# Substitutions in an antibody Fv against an HMA domain-containing protein

The target is an HMA domain-containing protein from Lachnospiraceae: MLDVQREEIAAAKIKRKKRKLTGPVIAKKTMFITGMHCEHCVQSVTDSLNRIDGVSARVDLNKSCAEISLDREIGEDILICAVEKAGFLVESIQS

The starting Fv, numbered sequentially along each chain: VH: EVQLQQSGAELVRPGALVKLSCKASGFTITNARMHWVKQRPEQGLEWIGWINPRTGNTIYDPRFRGKASITADTSSNTAYLQLSSLTSEDAAVYYCATGTRDFPKVLAYWGQGTTLTVSA VL: DIQMTQSPSSLFASLGGKVTITCKASQDIYNMLAWFQHKPGKGPRLLIHYASTLHPGIPSRFSGSGSGRDYSFSISNLEPEDIATYYCLQSDKLSTFGGGTKLEIK

Folding the sequences together gives this model.
Amino acid sequence: MLDVQREEIAAAKIKRKKRKLTGPVIAKKTMFITGMHCEHCVQSVTDSLNRIDGVSARVDLNKSCAEISLDREIGEDILICAVEKAGFLVESIQS
Amino acid sequence: EVQLQQSGAELVRPGALVKLSCKASGFTITNARMHWVKQRPEQGLEWIGWINPRTGNTIYDPRFRGKASITADTSSNTAYLQLSSLTSEDAAVYYCATGTRDFPKVLAYWGQGTTLTVSA
Amino acid sequence: DIQMTQSPSSLFASLGGKVTITCKASQDIYNMLAWFQHKPGKGPRLLIHYASTLHPGIPSRFSGSGSGRDYSFSISNLEPEDIATYYCLQSDKLSTFGGGTKLEIK
Repeated sequence: MLDVQREEIAAAKIKRKKRKLTGPVIAKKTMFITGMHCEHCVQSVTDSLNRIDGVSARVDLNKSCAEISLDREIGEDILICAVEKAGFLVESIQS
Repeated sequence: EVQLQQSGAELVRPGALVKLSCKASGFTITNARMHWVKQRPEQGLEWIGWINPRTGNTIYDPRFRGKASITADTSSNTAYLQLSSLTSEDAAVYYCATGTRDFPKVLAYWGQGTTLTVSA
Repeated sequence: DIQMTQSPSSLFASLGGKVTITCKASQDIYNMLAWFQHKPGKGPRLLIHYASTLHPGIPSRFSGSGSGRDYSFSISNLEPEDIATYYCLQSDKLSTFGGGTKLEIK
């Protein structure tokens, strides 16, 4: 019982963890990512993206993707590099 | 069947530069990370770094920055390790390795190794 | 940088026996740990990944366990073919091998 509750709480926190942007959202992207198999993987990707100024990301392990909101112009190469430096493969990015 | 075929043994002089190759078959390297590993008898295995061949992005262990350069040629399905300013510390067997698409950090496949000898 | 401390550096064991090798990480690596067998003249062979998951084709007499910073690897029913050097590898941040354990069987 406690282990199930802990897992549900952790999953909810991961899905809702977002960095607050300082400006209005000007673009949204969905990044599809291969190699995420646990909550720690999700946290690693989330942290890597959210370190970028102007990026707010939420990772969905079940959909194997990151939902990315941007408040400024940021190149897709910068977003891809952040995730790949964390050790995961970026499959594609959709706007 | 996945195979990693490495280039042959190298004998080089101190201060020189060498480029080692690792040709993949049975998969396309753009779907993977290509890793390089150094093996010396007294030091064991040392992870050098990896490349994502699709994007060209690389990551290195800090101890190999300035020493190693990892590149890839997607048209030939080949990864490369370039070593510069060679010293006796660089004499080793060098392996390439890769994971699967789903587990890119899990080094399931390895090349046969390339022996690098550095002699005056 | 994550440091990996592998113990012992060498082992002697008897055929049919059991050995245990440990790796300790300098920080939590969240089970991002693999075990490899390395024999002279060959590339390393993956035995276990994610701390305890046996790689396909590897005999079940190989096993791994642990979490956090502390991980163990065991071989039961030792066979002559198990003579090799064994390494752990963390892959949470960058990748770092342990120092290796040379296994000899008498």

All structures and binding changes here are a computational model's predictions, not measurements.

## Candidate 1

Q: VL D92, in CDR-L3, rests against target H40 and hydrogen-bonds to it. What does D92R do?

A: It ranks far worse than the starting design, which remains the template. The model cannot place this Fv with confidence. Replacing a short, acidic hydrogen-bond acceptor with a long, positive donor probably spoils the pairing with histidine.

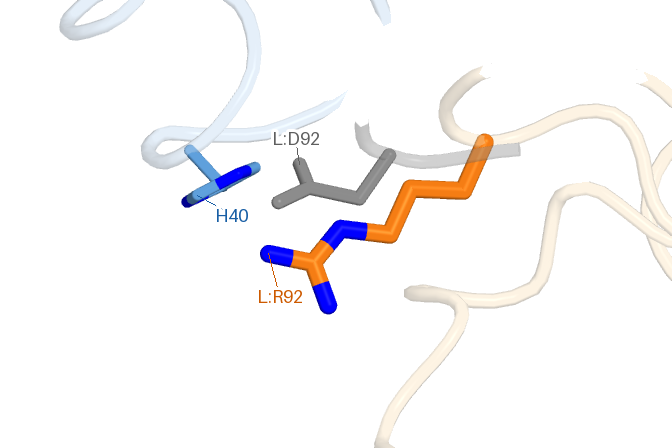
VL D92R is shown near target H40, with the old side chain gray, the new one orange and target residues blue. Each close-up shows one of several predicted models, with close polar atoms joined by dashes; the description keeps to bonds found in a majority of the models.

## Candidate 2

Q: VH N57, in CDR-H2, hydrogen-bonds to E84 on a target helix. How does N57Q, the same amide on a longer arm, compare?

A: It ranks worse and is dropped. No reliable pose emerges, so we can only infer that the extra methylene moves the amide out of a useful position.

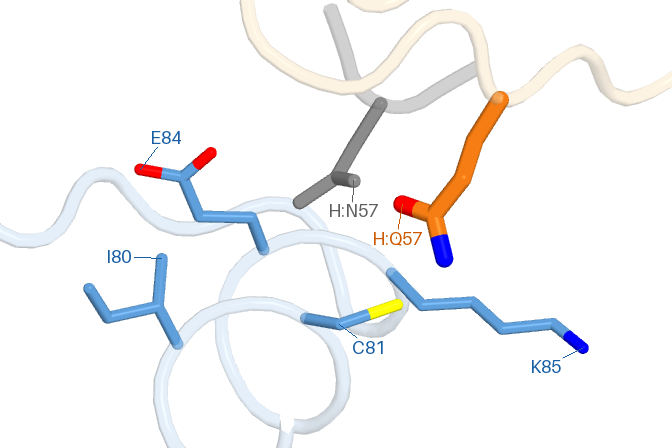
VH N57Q is shown with target I80, C81, E84 and K85.

## Candidate 3

Q: VH P104, in CDR-H3, lies against L89 on a target strand. What happens with P104L?

A: The candidate ranks far worse, and its binding mode is uncertain. Leucine is also nonpolar, but it is bulkier and lacks the ring that restrains the backbone. Proline may be shaping the loop as well as making a contact.

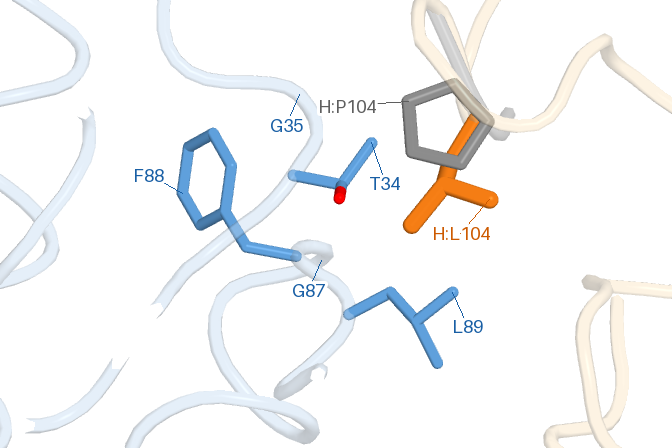
VH P104L is shown with target T34, G35, G87, F88 and L89.

## Candidate 4

Q: VH T55, in CDR-H2, also hydrogen-bonds to target E84. T55S keeps the hydroxyl and removes a methyl group. Does that matter?

A: Yes, it ranks better and becomes the template. S55 still bonds to E84, so the contacts alone do not explain the gain. Perhaps an unbranched side chain aims its hydroxyl more easily.

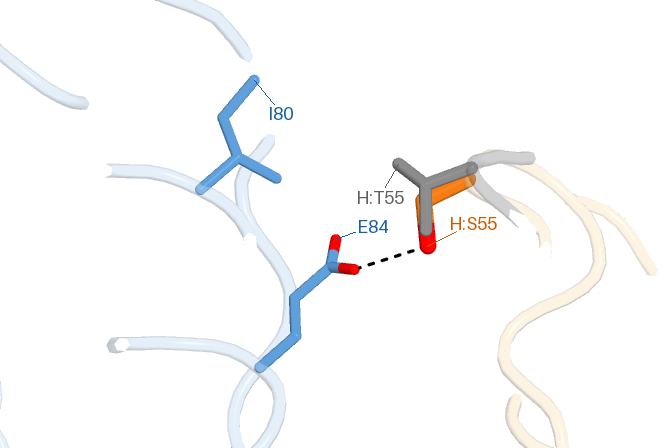
VH T55S is shown with target I80 and E84.

## Candidate 5

Q: VL Y30, in CDR-L1, leans on target H40. Where does Y30D rank?

A: Far worse than the template, with no trustworthy pose. Aspartate can pair with histidine, but it offers none of tyrosine's broad surface, and losing that surface may be the cost. Y30 stays.

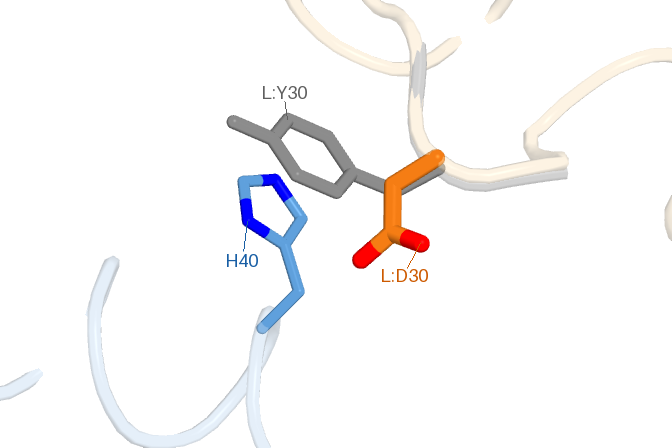
VL Y30D is shown near target H40, with the variant laid onto the earlier design's pose.

## Candidate 6

Q: In the template, VH W50 touches target E84, and VH R54 bonds to the target's V90 backbone and forms a salt bridge with its E91. VH N57 meets target C81 and E84, while VH F103 rests on target H37. What comes of VH W50I+R54M+N57Q+F103M?

A: The set ranks far worse and is discarded. Its pose is too uncertain to read. N57Q is already unfavorable alone, and removing aromatic rings and a charge may add to the damage, but the blame cannot be divided.

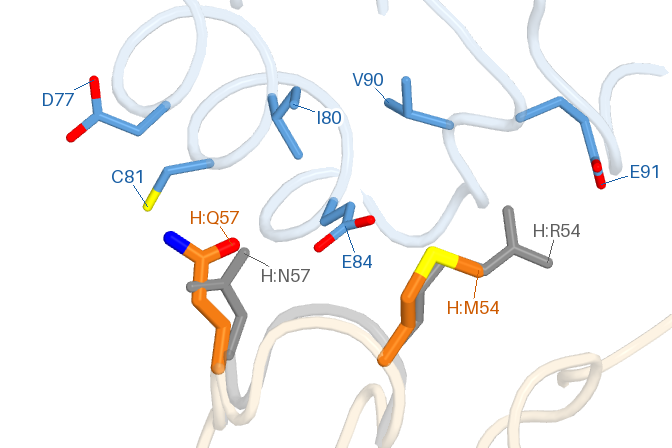
VH N57Q and R54M are shown with target D77, I80, C81, E84, V90 and E91, the variant laid onto the earlier design's pose.

## Candidate 7

Q: In CDR-H3, VH R101 forms a salt bridge with target E91, the VH D102 backbone bonds to target H37, and VH F103 lies against that histidine. VL Y30 touches target H40. How does VH R101G+D102S+F103H fare together with VL Y30F?

A: This combination ranks far worse, so the template holds. The model finds no convincing arrangement. A lost salt bridge, a more flexible loop and altered rings beside both histidines could each contribute.

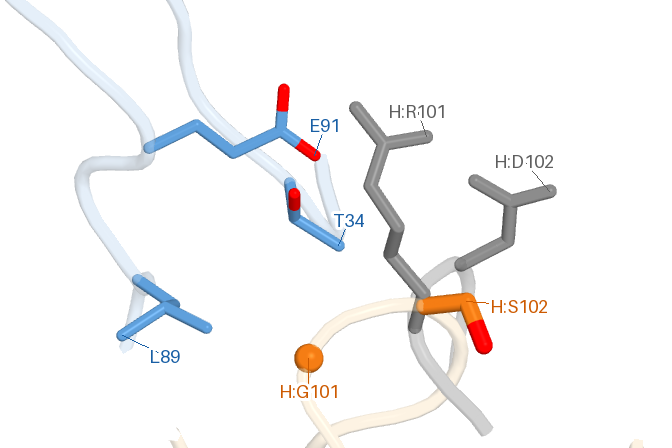
VH R101G and D102S are shown with target T34, L89 and E91.

## Candidate 8

Q: VH N52, in CDR-H2, presses against target E84 and hydrogen-bonds to it. What is the effect of N52S?

A: The candidate ranks better and takes over as the template. S52 keeps the hydrogen bond with less bulk. VH R33 trades its contact with target G87 for one with E84 and a bond to the F88 backbone, and VH K105 gains a bond to the target's A86 backbone. The smaller residue may let its neighbors settle more comfortably.

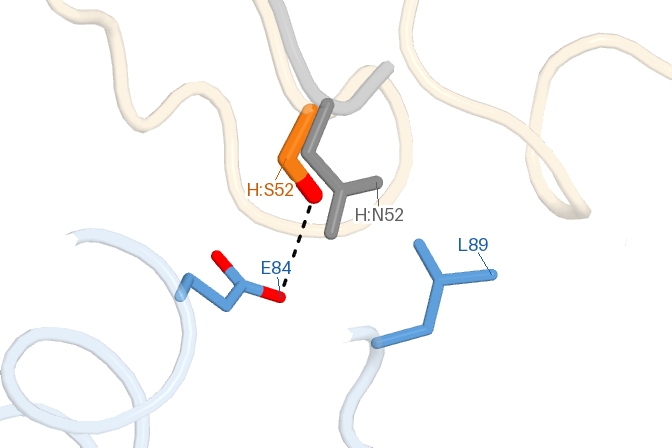
VH N52S is shown with target E84 and L89.

## Candidate 9

Q: VH N57 touches target C81 and hydrogen-bonds to target E84. What if N57Y puts a ring there?

A: It ranks far worse and is set aside. Y57 lies against target C81 and K85 but makes no bond to E84. VH R54 gains a salt bridge to E84, while VH R33 loses touch with target L89. The new contacts apparently fail to repay the lost ones, though they do not account for the size of the drop.

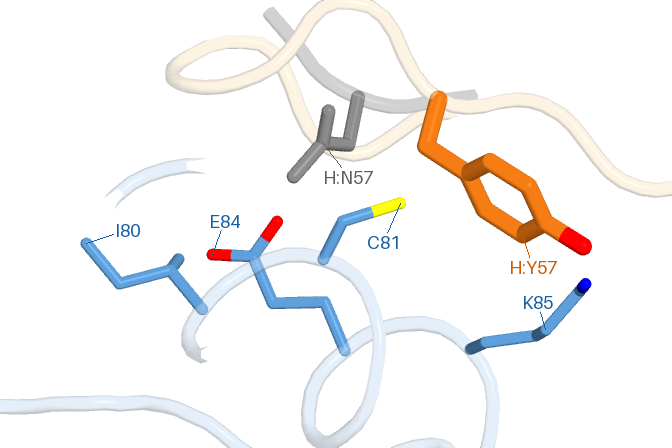
VH N57Y is shown with target I80, C81, E84 and K85.

## Candidate 10

Q: VH R33, in CDR-H1, contacts target E84 and L89 and hydrogen-bonds to the target's F88 backbone. How does R33F compare?

A: It ranks better, and F33 joins the template. The ring spreads over target E84, G87, F88 and L89. The bond to F88 goes, as does that between VH K105 and the target's A86 backbone. Covering this largely nonpolar patch seems to be worth more, and phenylalanine does so without burying a charge.

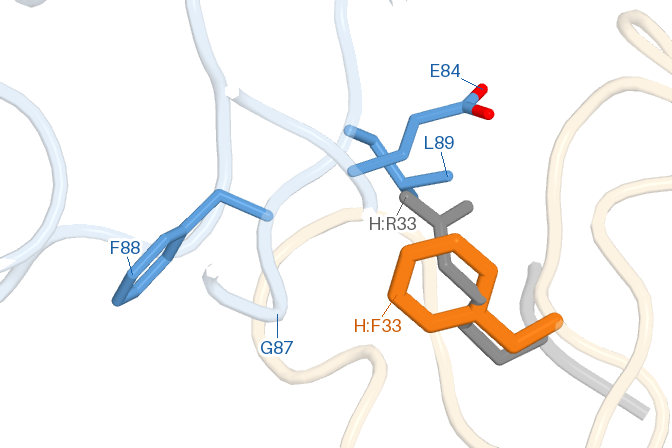
VH R33F is shown with target E84, G87, F88 and L89.

## Candidate 11

Q: VH D102 hydrogen-bonds through its backbone to H37 in a target loop. What does D102E change?

A: The rank is about the same, and the substitution is not adopted here. E102 keeps the bond, although neighboring VH R101 loses a backbone bond to target T34. A main-chain interaction plausibly cares little about a slightly longer side chain.

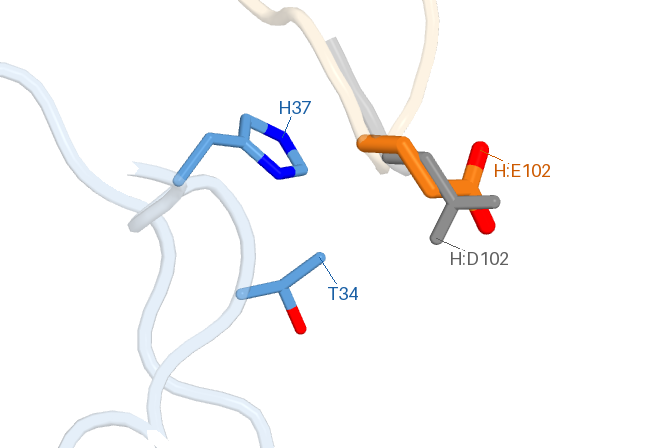
VH D102E is shown with target T34 and H37.

## Candidate 12

Q: VH S52 hydrogen-bonds to target E84. S52Y moves its hydroxyl to the end of a ring. With what result?

A: The candidate ranks far worse, so serine stays. Y52 touches target E84 and L89, but the hydrogen bond is gone. VH K105 regains its bond to target A86, and VH R101 loses its bond to target T34. Since serine also beats asparagine, this position appears to want a small donor close to the backbone.

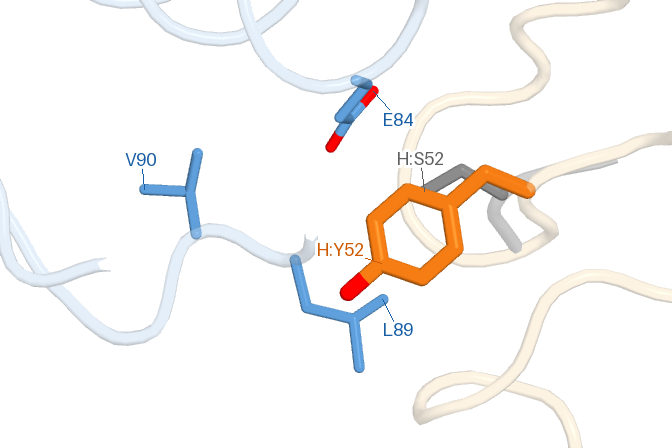
VH S52Y is shown with target E84, L89 and V90.

## Candidate 13

Q: VH F33 covers target E84 and G87 through L89, VH S52 bonds to target E84, VH R101 engages target T34 and E91, and VL Y30 meets target H40. What follows from VH F33G+S52P+R101G with VL Y30A?

A: Together they rank far worse and are rejected. G33 makes no lasting contact, P52 touches E84 without bonding, G101 keeps only its backbone bond to T34, and A30 still meets H40. VH W50 shifts from E84 to target G87 and L89, VH P53 reaches L89, and VH N57 loses its bond to E84. The combined loss of surface and polar partners is the likely cause, with no substitution singled out.

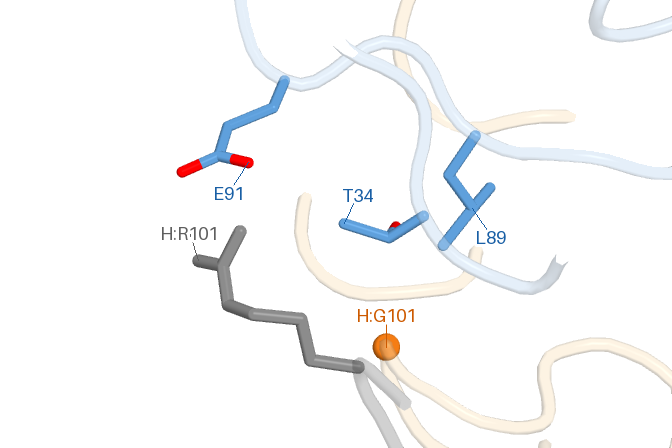
VH R101G is shown with target T34, L89 and E91.

## Candidate 14

Q: VL Y50, in CDR-L2, has no consistent contact with the target. Does Y50R make a difference?

A: It ranks about level with the template, which is kept. R50 only grazes target H37, so the position is probably too peripheral for this change to count.

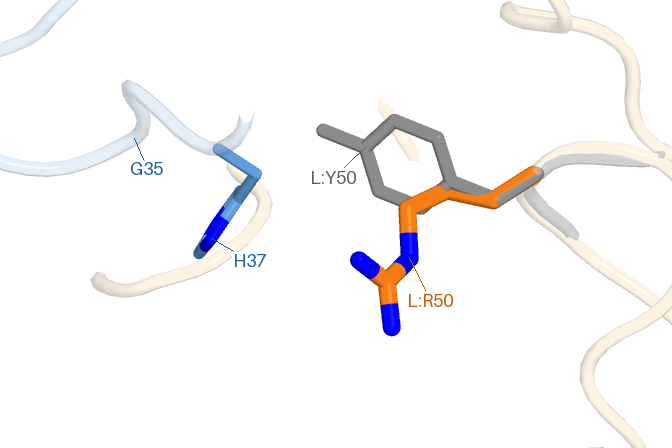
VL Y50R is shown with target G35 and H37.

## Candidate 15

Q: VH N57 still touches target C81 and bonds to target E84. How does N57W do?

A: It ranks about the same and is not carried forward. Like tyrosine, W57 meets target C81 and K85 and gives up the E84 bond. VH S55 gains contact with C81, and VL M32 with target H40. Meanwhile VH W50 leaves E84, VH I59 leaves K85, and VH R101 loses its salt bridge to target E91.

These shifts may cancel. The contacts do not explain why tryptophan is tolerated when tyrosine, on an earlier template, is not, but neither bulk nor the missing bond can be the whole story.

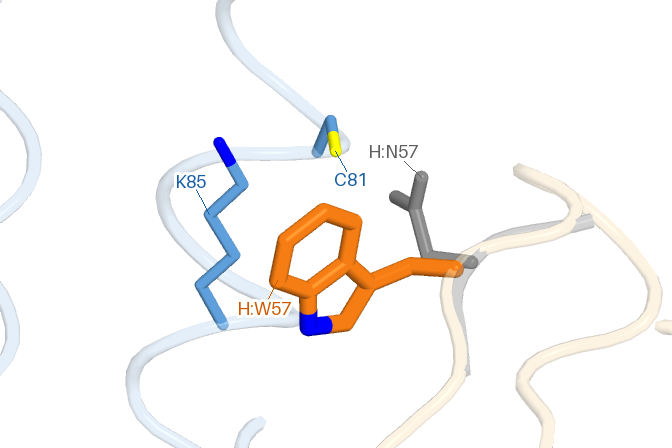
VH N57W is shown with target C81 and K85, the old binder laid onto the new pose.

## Candidate 16

Q: VH R54, in CDR-H2, now hydrogen-bonds to the backbone of target V90 and E91. What does R54F bring?

A: The rank is essentially unchanged, and arginine stays. F54 gives up the strand and leans on I80 in the target helix. A nonpolar contact seems to make up for the polar ones.

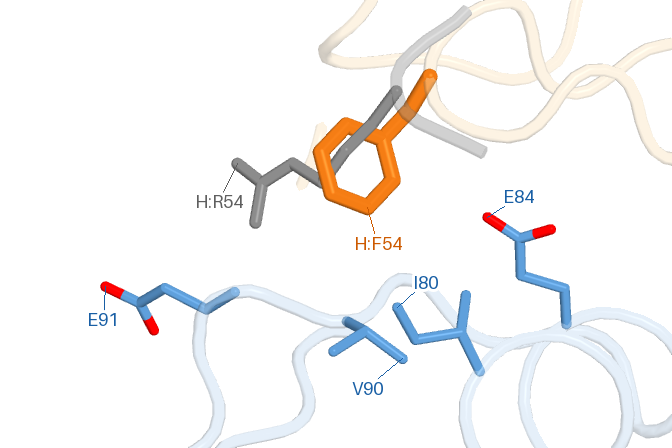
VH R54F is shown with target I80, E84, V90 and E91.

## Candidate 17

Q: VH A32 brushes target L89, the VH D102 backbone bonds to target H37, and VH K105 rests on target G87. VL N31 makes no sustained contact. How does VH A32N+D102E+K105M with VL N31D compare?

A: This set ranks better and becomes the template. N32 still only skims L89, M105 stays on G87, and D31 remains out of steady contact. E102 keeps its bond and now also lies against H37, while VH R101 loses its backbone bond to target T34.

D102E alone is neutral on the same template, so the gain presumably needs at least one of the other substitutions. An uncharged methionine may suit the surface at G87, but nothing isolates that effect.

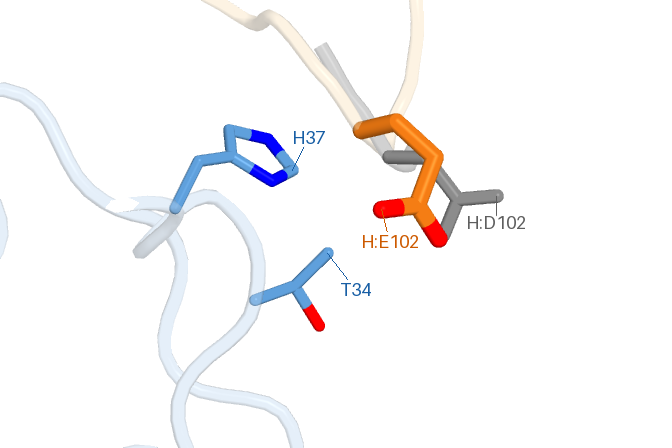
VH D102E is shown with target T34 and H37.

## What the target wants

Candidate 17 is the best design overall. It carries VH A32N+R33F+N52S+T55S+D102E+K105M and VL N31D, ranks far better than the start, and has a confidently predicted interface.

Its sequence is: VH: EVQLQQSGAELVRPGALVKLSCKASGFTITNNFMHWVKQRPEQGLEWIGWISPRSGNTIYDPRFRGKASITADTSSNTAYLQLSSLTSEDAAVYYCATGTREFPMVLAYWGQGTTLTVSA VL: DIQMTQSPSSLFASLGGKVTITCKASQDIYDMLAWFQHKPGKGPRLLIHYASTLHPGIPSRFSGSGSGRDYSFSISNLEPEDIATYYCLQSDKLSTFGGGTKLEIK

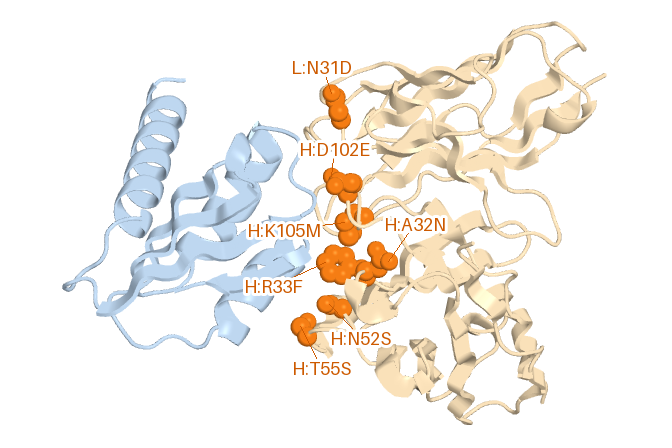
The whole final complex is shown with the target pale blue, the binder pale orange and the side chains that differ from the start as orange spheres.

The predictions favor short hydrogen-bond donors around target E84: serine at VH 52 and 55 and asparagine at VH 57, with VH W50 alongside and VH I59 on target K85. Over target G87 and L89 they favor nonpolar cover, led by VH F33 and P104. VH M105 sits there too, though its individual value is untested.

At the target's histidines, the best design keeps VH F103 and an acidic VH 102 beside H37, and VL Y30 and D92 beside H40. There is more freedom at VL 50 and at VH 54, where either arginine or phenylalanine serves.

The predictions argue against arginine at VL 92, aspartate at VL 30, leucine at VH 104, tyrosine at VH 52, and glutamine or tyrosine at VH 57. They also disfavor stripping several contacting side chains at once.